# Nanobody mutations against an Actinophytocola anti-anti-sigma factor

The target was an anti-anti-sigma factor from Actinophytocola, or possibly one domain of it. Its site spanned helices, loops and a short stretch of strand.

Target sequence: MSRNTRRAVVRRESAHQHFSVLQIHERDDLEKIHPIGEIDLYTAPMLRDAIADTERRQVPNVLVDMSEVPFLALVGVQVLREANERSTDEHRRLALVAPTHPVRRVLTLTEVTDELEIYVTLPNAMSALTRV

Starting nanobody (VHH): QVQLQESGGGLVQAGGSLRLSCTVSGRTFRNGFIGWFRQAAGKGREFVAAMRWSNGKTYHTDSVKGRFTISKDSAKNTMYLQMNSLKPEDTAVYYCAHGKNYYTVRNPDLADNWGQGTQVTVSS

Co-folded model of the target and the binder:
């Protein structure tokens, strides 16, 4: 009965506003985390929780797709920075898709772009996360 | 942005030793990985060894393990590749490169900054 598990989707929702986080099983070794809405003090814990879930399951490759995030506050940057440090320490891989200018600008201003693997498009990120 | 310059290449007889240097500059290289690649004539660039700068942890491809050693001098912002027991098949242009993590520093398509290379020729 577990034959068709290639793309499982988990949705987390917030009462704060129309904010959600989708967790999509893209491959046996890759999960995509897709926040939708603004990331601020109230919503960043949902992103942190989704990432933590992938860490507990020891998912080797995690892709955070920021394409539907119109605003990223500093608390959200810190969530991503800390997650990246944990992944590096444990030989897991974390990457971002950040196609929008507001998100890339915040990541650049906080110098996270020097630490994080960041791609502008989803196809480029998926290609880079191909094993080998 | 990270900038890298290799030096120390040359001609050496098989069984000999050579030390390559990679001088690194830029604002944020200390949070990343610096690696060595080599490219033999007519071949692609292949990963040789890398180091995570902050903690000094090193990684080597199997063919050079035990013969090549990476070290650094933090005061000079310089990484070294000590090459011992050199063989003719080690002949190549050696490049240093920067990567943001273990996976990008090992993949020539994903490493994000390169030096100009230094030639190592091992004669029999």
């Amino acid at each position: 009965m577990s034959r068709n598990t290639r793309r499982a989707v988990v949705r987390r929702e917030s009462a704060h506003q129309h904010f959600s986080v989708l967790q999509i099983h893209e491959r046996d070794d890759l999960e995509k985390i897709h926040p939708i809405g603004e990331i601020d003090l109230y919503t960043a814990p949902m992103l942190r929780d989704a990432i933590a879930d992938t860490e507990r399951r020891q998912v080797p490759n995690v892709l955070v797709d920021m394409s539907e995030v119109p605003f990223l506050a500093l608390v959200g940057v810190q969530v991503l920075r800390e997650a990246n440090e944990r992944s590096t320490d444990e030989h897991r891989r974390l990457a971002l898709v950040a196609p929008t200018h507001p998100v890339r600008r915040v990541l650049t201003l906080t110098e996270v772009t020097d630490e994080l693997e960041i791609y502008v498009t989803l196809p480029n990120a998926m290609s880079a996360l191909t094993r080998v | 942005q990270v900038q890298l310059q290799e030096s120390g290449g040359g001609l050496v007889q098989a069984g000999g030793s050579l030390r390559l240097s990679c001088t690194v500059s830029g604002r944020t290289f200390r949070n990343g990985f610096i690696g060595w690649f080599r490219q033999a004539a007519g071949k692609g660039r292949e990963f040789v060894a890398a180091m995570r700068w902050s903690n000094g942890k090193t990684y080597h491809t199997d063919s050079v393990k035990g013969r090549f050693t990476i070290s650094k001098d933090s005061a000079k912002n310089t990484m070294y590749l000590q090459m011992n027991s050199l063989k003719p098949e080690d002949t190549a242009v050696y490049y240093c490169a920067h990567g943001k993590n273990y996976y990008t520093v090992r993949n020539p398509d994903l490493a994000d900054n390169w030096g100009q290379g230094t030639q190592v020729t091992v004669s029999s």

All structures and outcomes here were computed, by predicting each complex and assessing its interface, and none was measured. Numbering is sequential along each chain, with no antibody scheme applied.

## Proline in place of Thr28

In the starting nanobody, Thr28 of CDR1 lay against the target's Asp114 and hydrogen-bonded to it. The proline design was predicted to bind better and became the current lead. Pro28 only grazed Asp114, so the contacts did not explain the gain; a stiffer loop was one possibility.

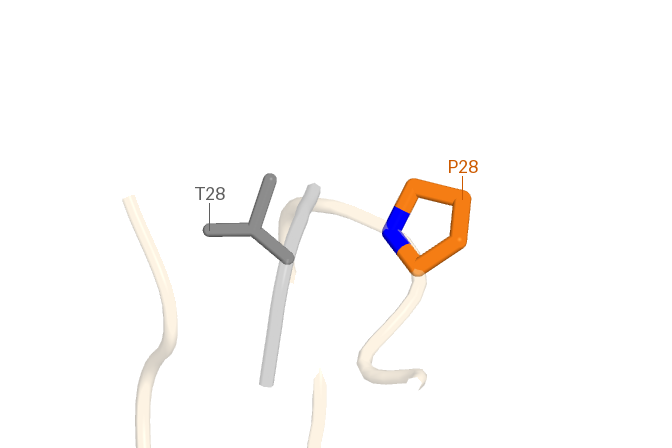
Proline (orange) in place of Thr28 (gray), with no target residue (blue in other close-ups) near enough to draw. Here and below, any dashes link polar atoms that lie close in one sampled model; the text counts only contacts that most of the models share.

## Asparagine in place of Arg30 and Tyr103

Arg30 in CDR1 had no lasting target contact, while Tyr103 in CDR3 rested on the target's His91 and Arg93 and hydrogen-bonded to the His91 backbone. With asparagine at both positions, the design badly underperformed in silico and could not be placed reliably. Losing the aromatic ring was a plausible cause, though neither mutation was isolated.

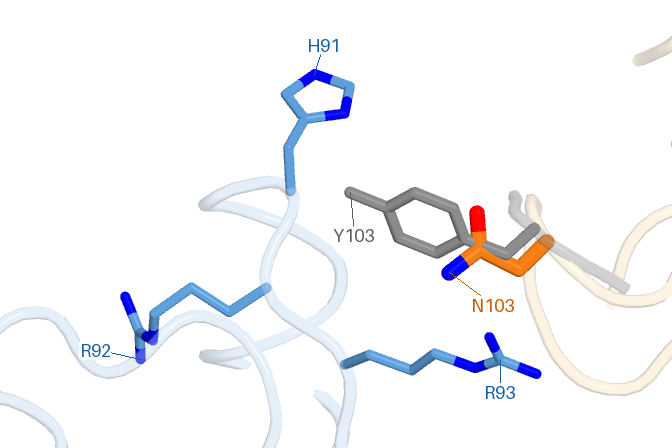
Asparagine in place of Tyr103, beside target His91, Arg92 and Arg93.

## Alanine in place of Leu110

Leu110 in CDR3 only brushed the target's Arg93, Tyr119 and Ala128. Alanine was predicted to weaken binding greatly, and no trustworthy pose emerged. Such light contacts hardly accounted for the loss, so leucine may also have supported the shape of CDR3.

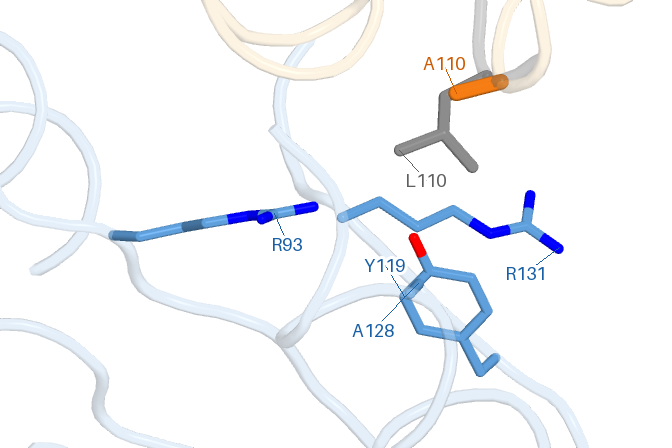
Alanine in place of Leu110, near target Arg93, Tyr119 and Ala128.

## Threonine in place of Pro28 and Asn107

The binder's Pro28 skimmed target Asp114, and Asn107 in CDR3 had no consistent partner. The double threonine design was far inferior by the score, and its placement was uncertain. The starting design had formed an interface with Thr28, which cast suspicion on position 107 without proving it responsible.

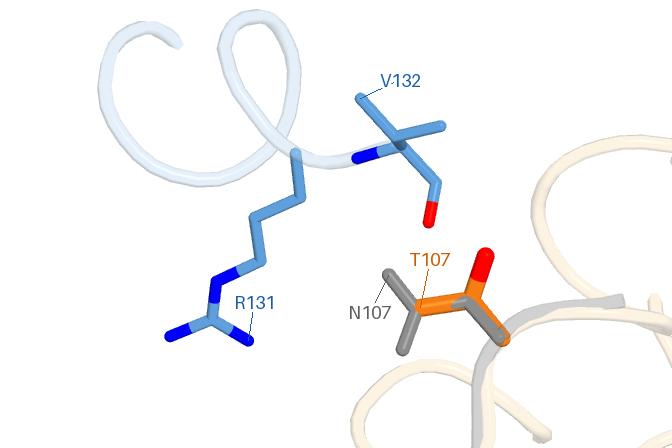
Threonine in place of Asn107, near target Arg131 and Val132.

## Tyrosine in place of Arg27

Arg27 in CDR1 leaned on the target's Glu111. Tyrosine was expected to hurt binding severely, and the current lead stood. No dependable pose was found, but removing a positive charge beside an acidic patch was a likely liability.

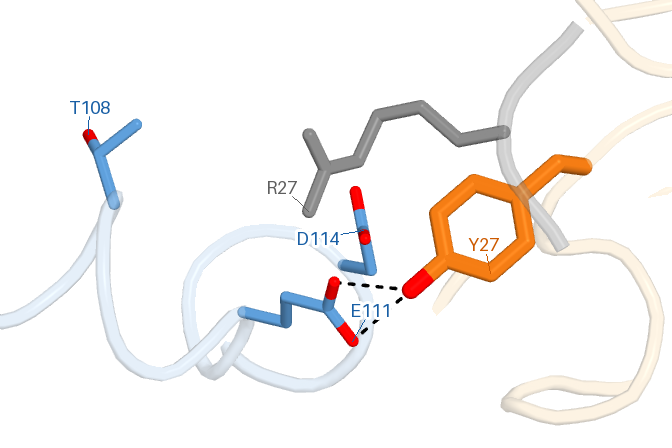
Tyrosine in place of Arg27, with target Thr108, Glu111 and Asp114.

## Threonine in place of Asn107, glutamate in place of Leu110

Within CDR3, Asn107 held no stable contact and Leu110 lightly met the target's Arg93, Tyr119 and Ala128. This pair of mutations was predicted to bind far worse, leaving the binding mode unresolved. A charge may have been unwelcome at a hydrophobic position, although the threonine could also have contributed.

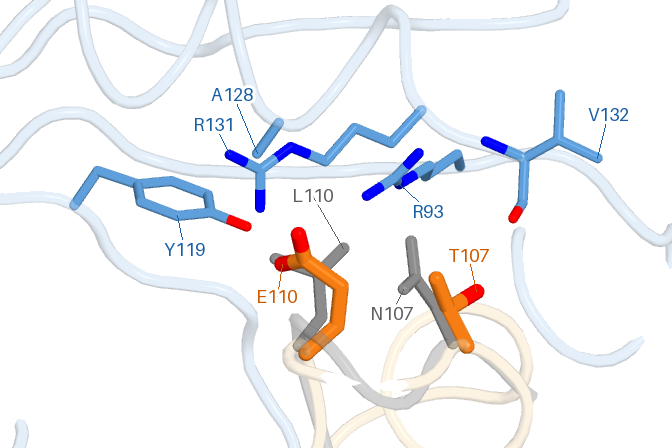
Glutamate in place of Leu110 and threonine in place of Asn107, near target Arg93, Tyr119, Ala128 and Arg131.

## Lysine in place of Ser54

Ser54 in CDR2 made no regular contact with the target. Lysine was predicted to strengthen binding, and it joined Pro28 in the current lead. It formed a salt bridge with the target's Glu85, suggesting that a long, positive side chain could exploit a carboxylate beyond serine's reach.

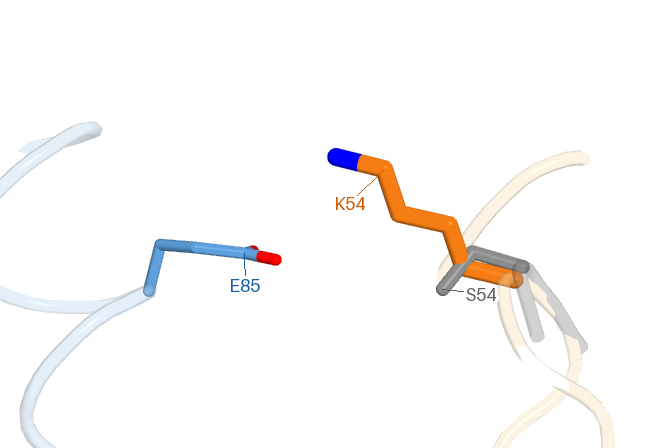
Lysine in place of Ser54, with target Glu85.

## Valine in place of Leu110

In the current lead, Leu110 sat against the target's Ala128. Valine underperformed in silico by a wide margin. It kept no steady hold on the target, and the binder's Tyr103 lost its packing against target His91. Hydrophobicity alone seemed insufficient; leucine's length and shape may have helped position CDR3.

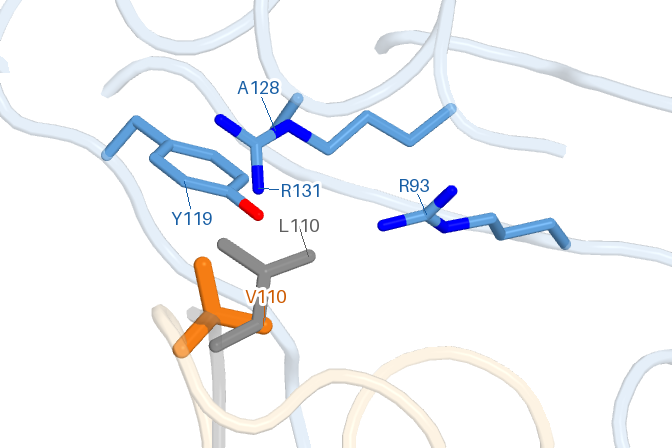
Valine in place of Leu110, near target Arg93, Tyr119 and Ala128.

## Tyrosine in place of Lys54, arginine in place of Lys100

The binder's Lys54 paired with target Glu85. Lys100 in CDR3 lay along the target from Thr113 to Glu117 and hydrogen-bonded to the Thr113 backbone. By the score, the design was far inferior, and it had no reliable pose. Tyrosine could not keep the salt bridge, and arginine's broader tip may have fitted poorly, but the two effects could not be separated.

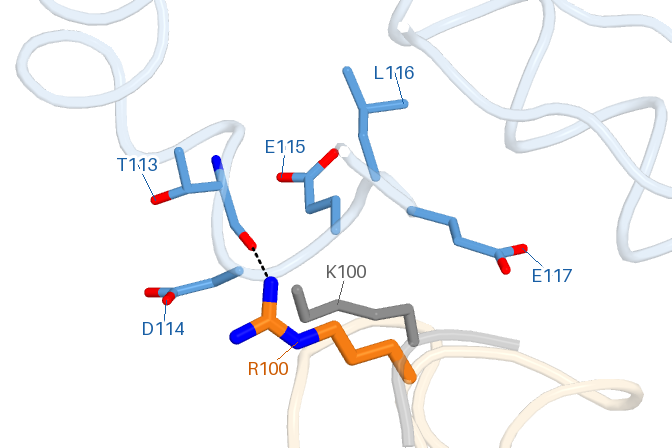
Arginine in place of Lys100, along target Thr113 to Glu117.

## Phenylalanine in place of Tyr102, arginine in place of Tyr103

In CDR3, Tyr102 just reached the target's His91, while Tyr103 bonded to that residue's backbone and packed against target His91, Arg93 and Val132. Together the mutations were expected to hurt greatly, and the complex could not be modelled with confidence. Arginine may have been repelled by the target's Arg92 and Arg93, though the phenylalanine's share was unknown.

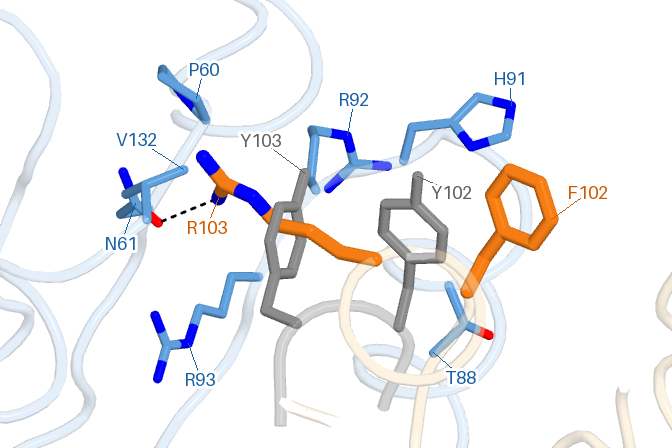
Arginine in place of Tyr103 and phenylalanine in place of Tyr102, around target Thr88, His91, Arg92 and Arg93.

## Tyrosine in place of Arg27, alongside Lys54

The binder's Arg27 now formed a salt bridge with target Asp114. In this background, tyrosine was predicted to weaken binding. It packed against the target's Glu111 and hydrogen-bonded to Glu115, but these contacts apparently did not repay the lost charge pairing.

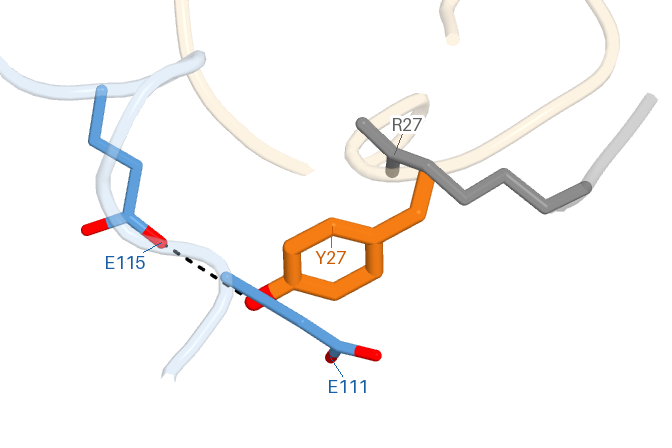
Tyrosine in place of Arg27, with target Glu111 and Glu115.

## Serine in place of Asn31, leucine in place of Phe33

In CDR1, Asn31 rested on the target's Glu115 and Phe33 on its Thr88. The design underperformed the current lead in silico. Both smaller side chains made only glancing contact, and the binder's Arg52 lost its salt bridge to target Glu85. Looser packing was a likely cause, with neither mutation singled out.

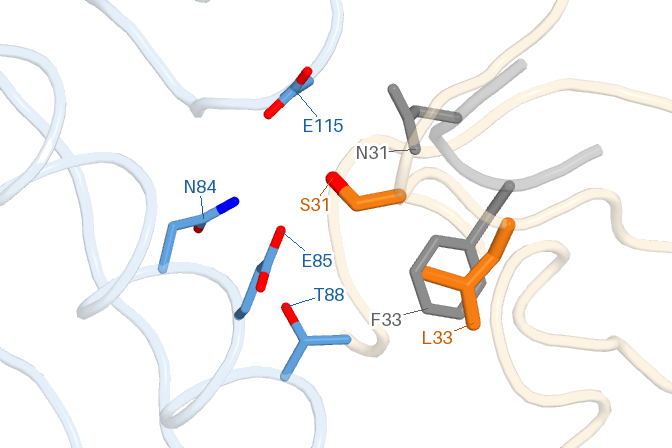
Serine in place of Asn31 and leucine in place of Phe33, near target Glu85, Thr88 and Glu115.

## Tyrosine in place of Arg52, tryptophan in place of Tyr103

Arg52 in CDR2 formed salt bridges with the target's Glu85 and Asp89 and lay on Thr88. The binder's Tyr103 touched target His91, Arg93 and Val132 and bonded to the His91 backbone. This design outperformed in silico, and both mutations entered the current lead.

Tyr52 kept the Thr88 contact and hydrogen-bonded to Asp89, while Trp103 spread across target His91, Arg92 and Arg93. Elsewhere, the binder's Arg27 gained packing and a salt bridge with target Glu111, and its Lys54 settled against Asp89. Broader aromatic contact and these adjustments may have outweighed the lost bonds.

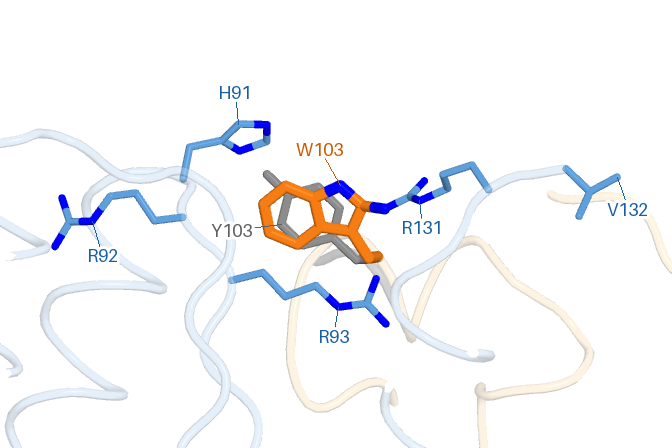
Tryptophan in place of Tyr103, beside target His91, Arg92 and Arg93.

## Arginine in place of Tyr52

The binder's Tyr52 lay on target Thr88 and hydrogen-bonded to Asp89. With arginine restored, the design was predicted to bind worse, so tyrosine stayed. Arg52 still met Thr88 and formed a salt bridge with Asp89, and the binder's Asn31 gained contacts with target Glu115. However, the binder's Lys54 lost its packing and salt bridge with Asp89, suggesting that the two positive side chains competed for one carboxylate.

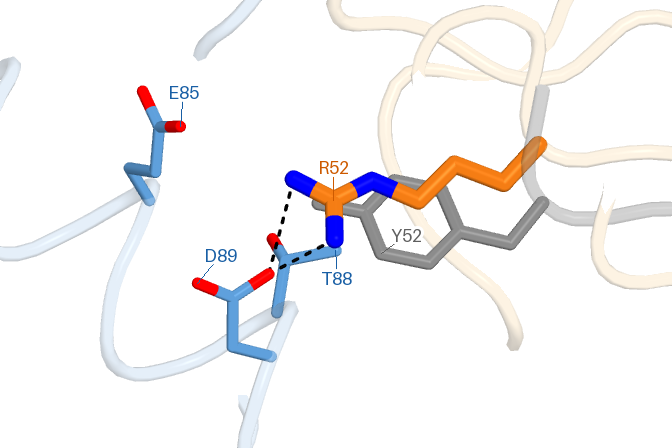
Arginine in place of Tyr52, with target Glu85, Thr88 and Asp89.

## Isoleucine in place of Pro28, methionine in place of Tyr59

Pro28 in CDR1 had no persistent contact by this point, and Tyr59 in CDR2 only grazed the target's His91. The two mutations were expected to help, and both were carried forward. Neither new side chain engaged the target steadily, so the contacts left the gain unexplained and its source unassigned.

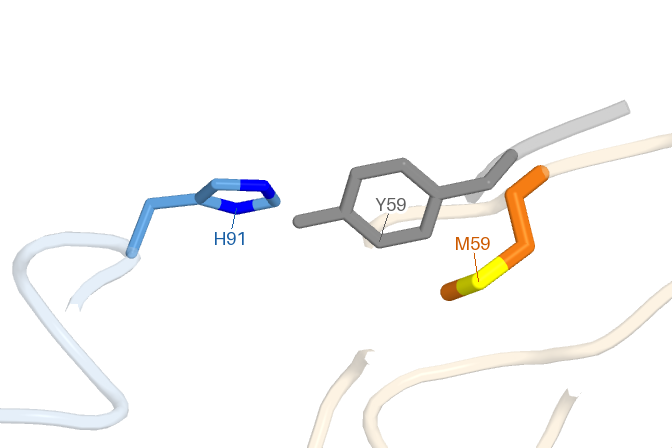
Methionine in place of Tyr59, near target His91.

## Tyrosine in place of Trp103

Trp103 in CDR3 covered the target's His91, Arg92 and Arg93. The return to tyrosine was inferior by the score, and tryptophan was retained. Tyr103 regained the His91 backbone bond and touched target Arg93 and Val132, while the binder's Asn31 bonded to the backbone of target Glu115. The larger ring's packing on His91 and Arg92 seemed to be worth more than these hydrogen bonds.

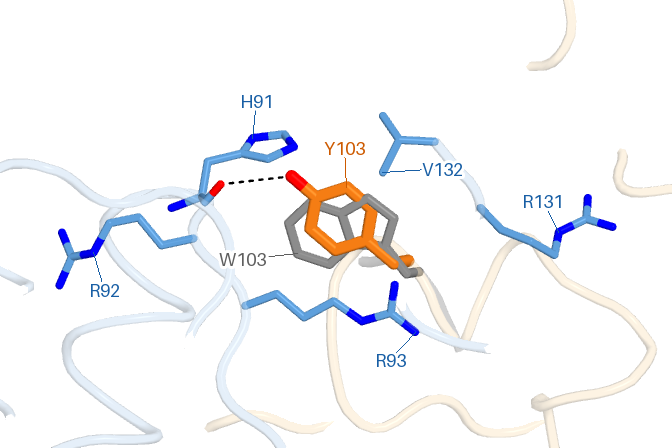
Tyrosine in place of Trp103, beside target His91, Arg92, Arg93 and Val132.

## The design with Ile28, Tyr52, Lys54, Met59 and Trp103

The best design overall carried these five mutations. It was predicted to bind far better than the starting nanobody, and its interface was modelled with confidence.

Final sequence: QVQLQESGGGLVQAGGSLRLSCTVSGRIFRNGFIGWFRQAAGKGREFVAAMYWKNGKTMHTDSVKGRFTISKDSAKNTMYLQMNSLKPEDTAVYYCAHGKNYWTVRNPDLADNWGQGTQVTVSS

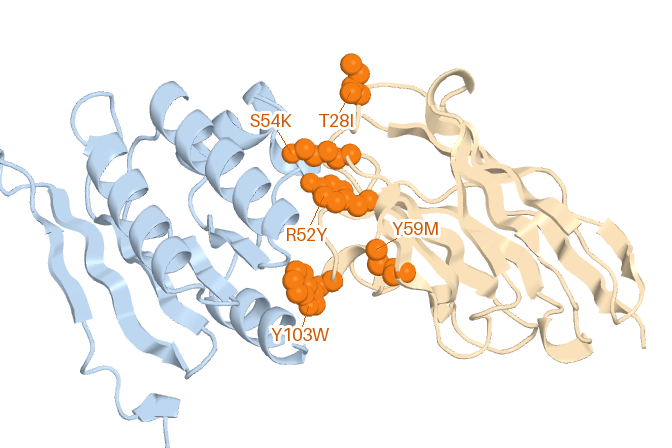
The final complex, with the target pale blue, the binder pale orange and side chains that differ from the start as orange spheres.

## What the predictions favored

The predictions favored positive side chains facing the target's acidic stretches: the binder's Arg27 at Glu111, and its Lys54 at Glu85 and Asp89. In CDR3, Lys100 lay along target Asp114 to Leu116 and bonded to the backbones of Thr113 and Leu116, while the binder's polar Asn101 and Thr104 met target Glu117.

Aromatic rings were preferred over the target's surface from Thr88 to Arg93. The binder's Phe33, Tyr52 and Tyr102 gathered around Thr88, with Tyr52 also bonding to target Asp89, and its Trp103 covered target His91 to Arg93.

The predictions argued against tyrosine at binder position 27, a return to arginine at 52 or tyrosine at 103, and every tested replacement of Leu110, despite its sparse contacts. Asparagine or arginine at 103, arginine at 100, threonine at 107 and smaller residues at 31 and 33 also called for caution, although each appeared only alongside another mutation.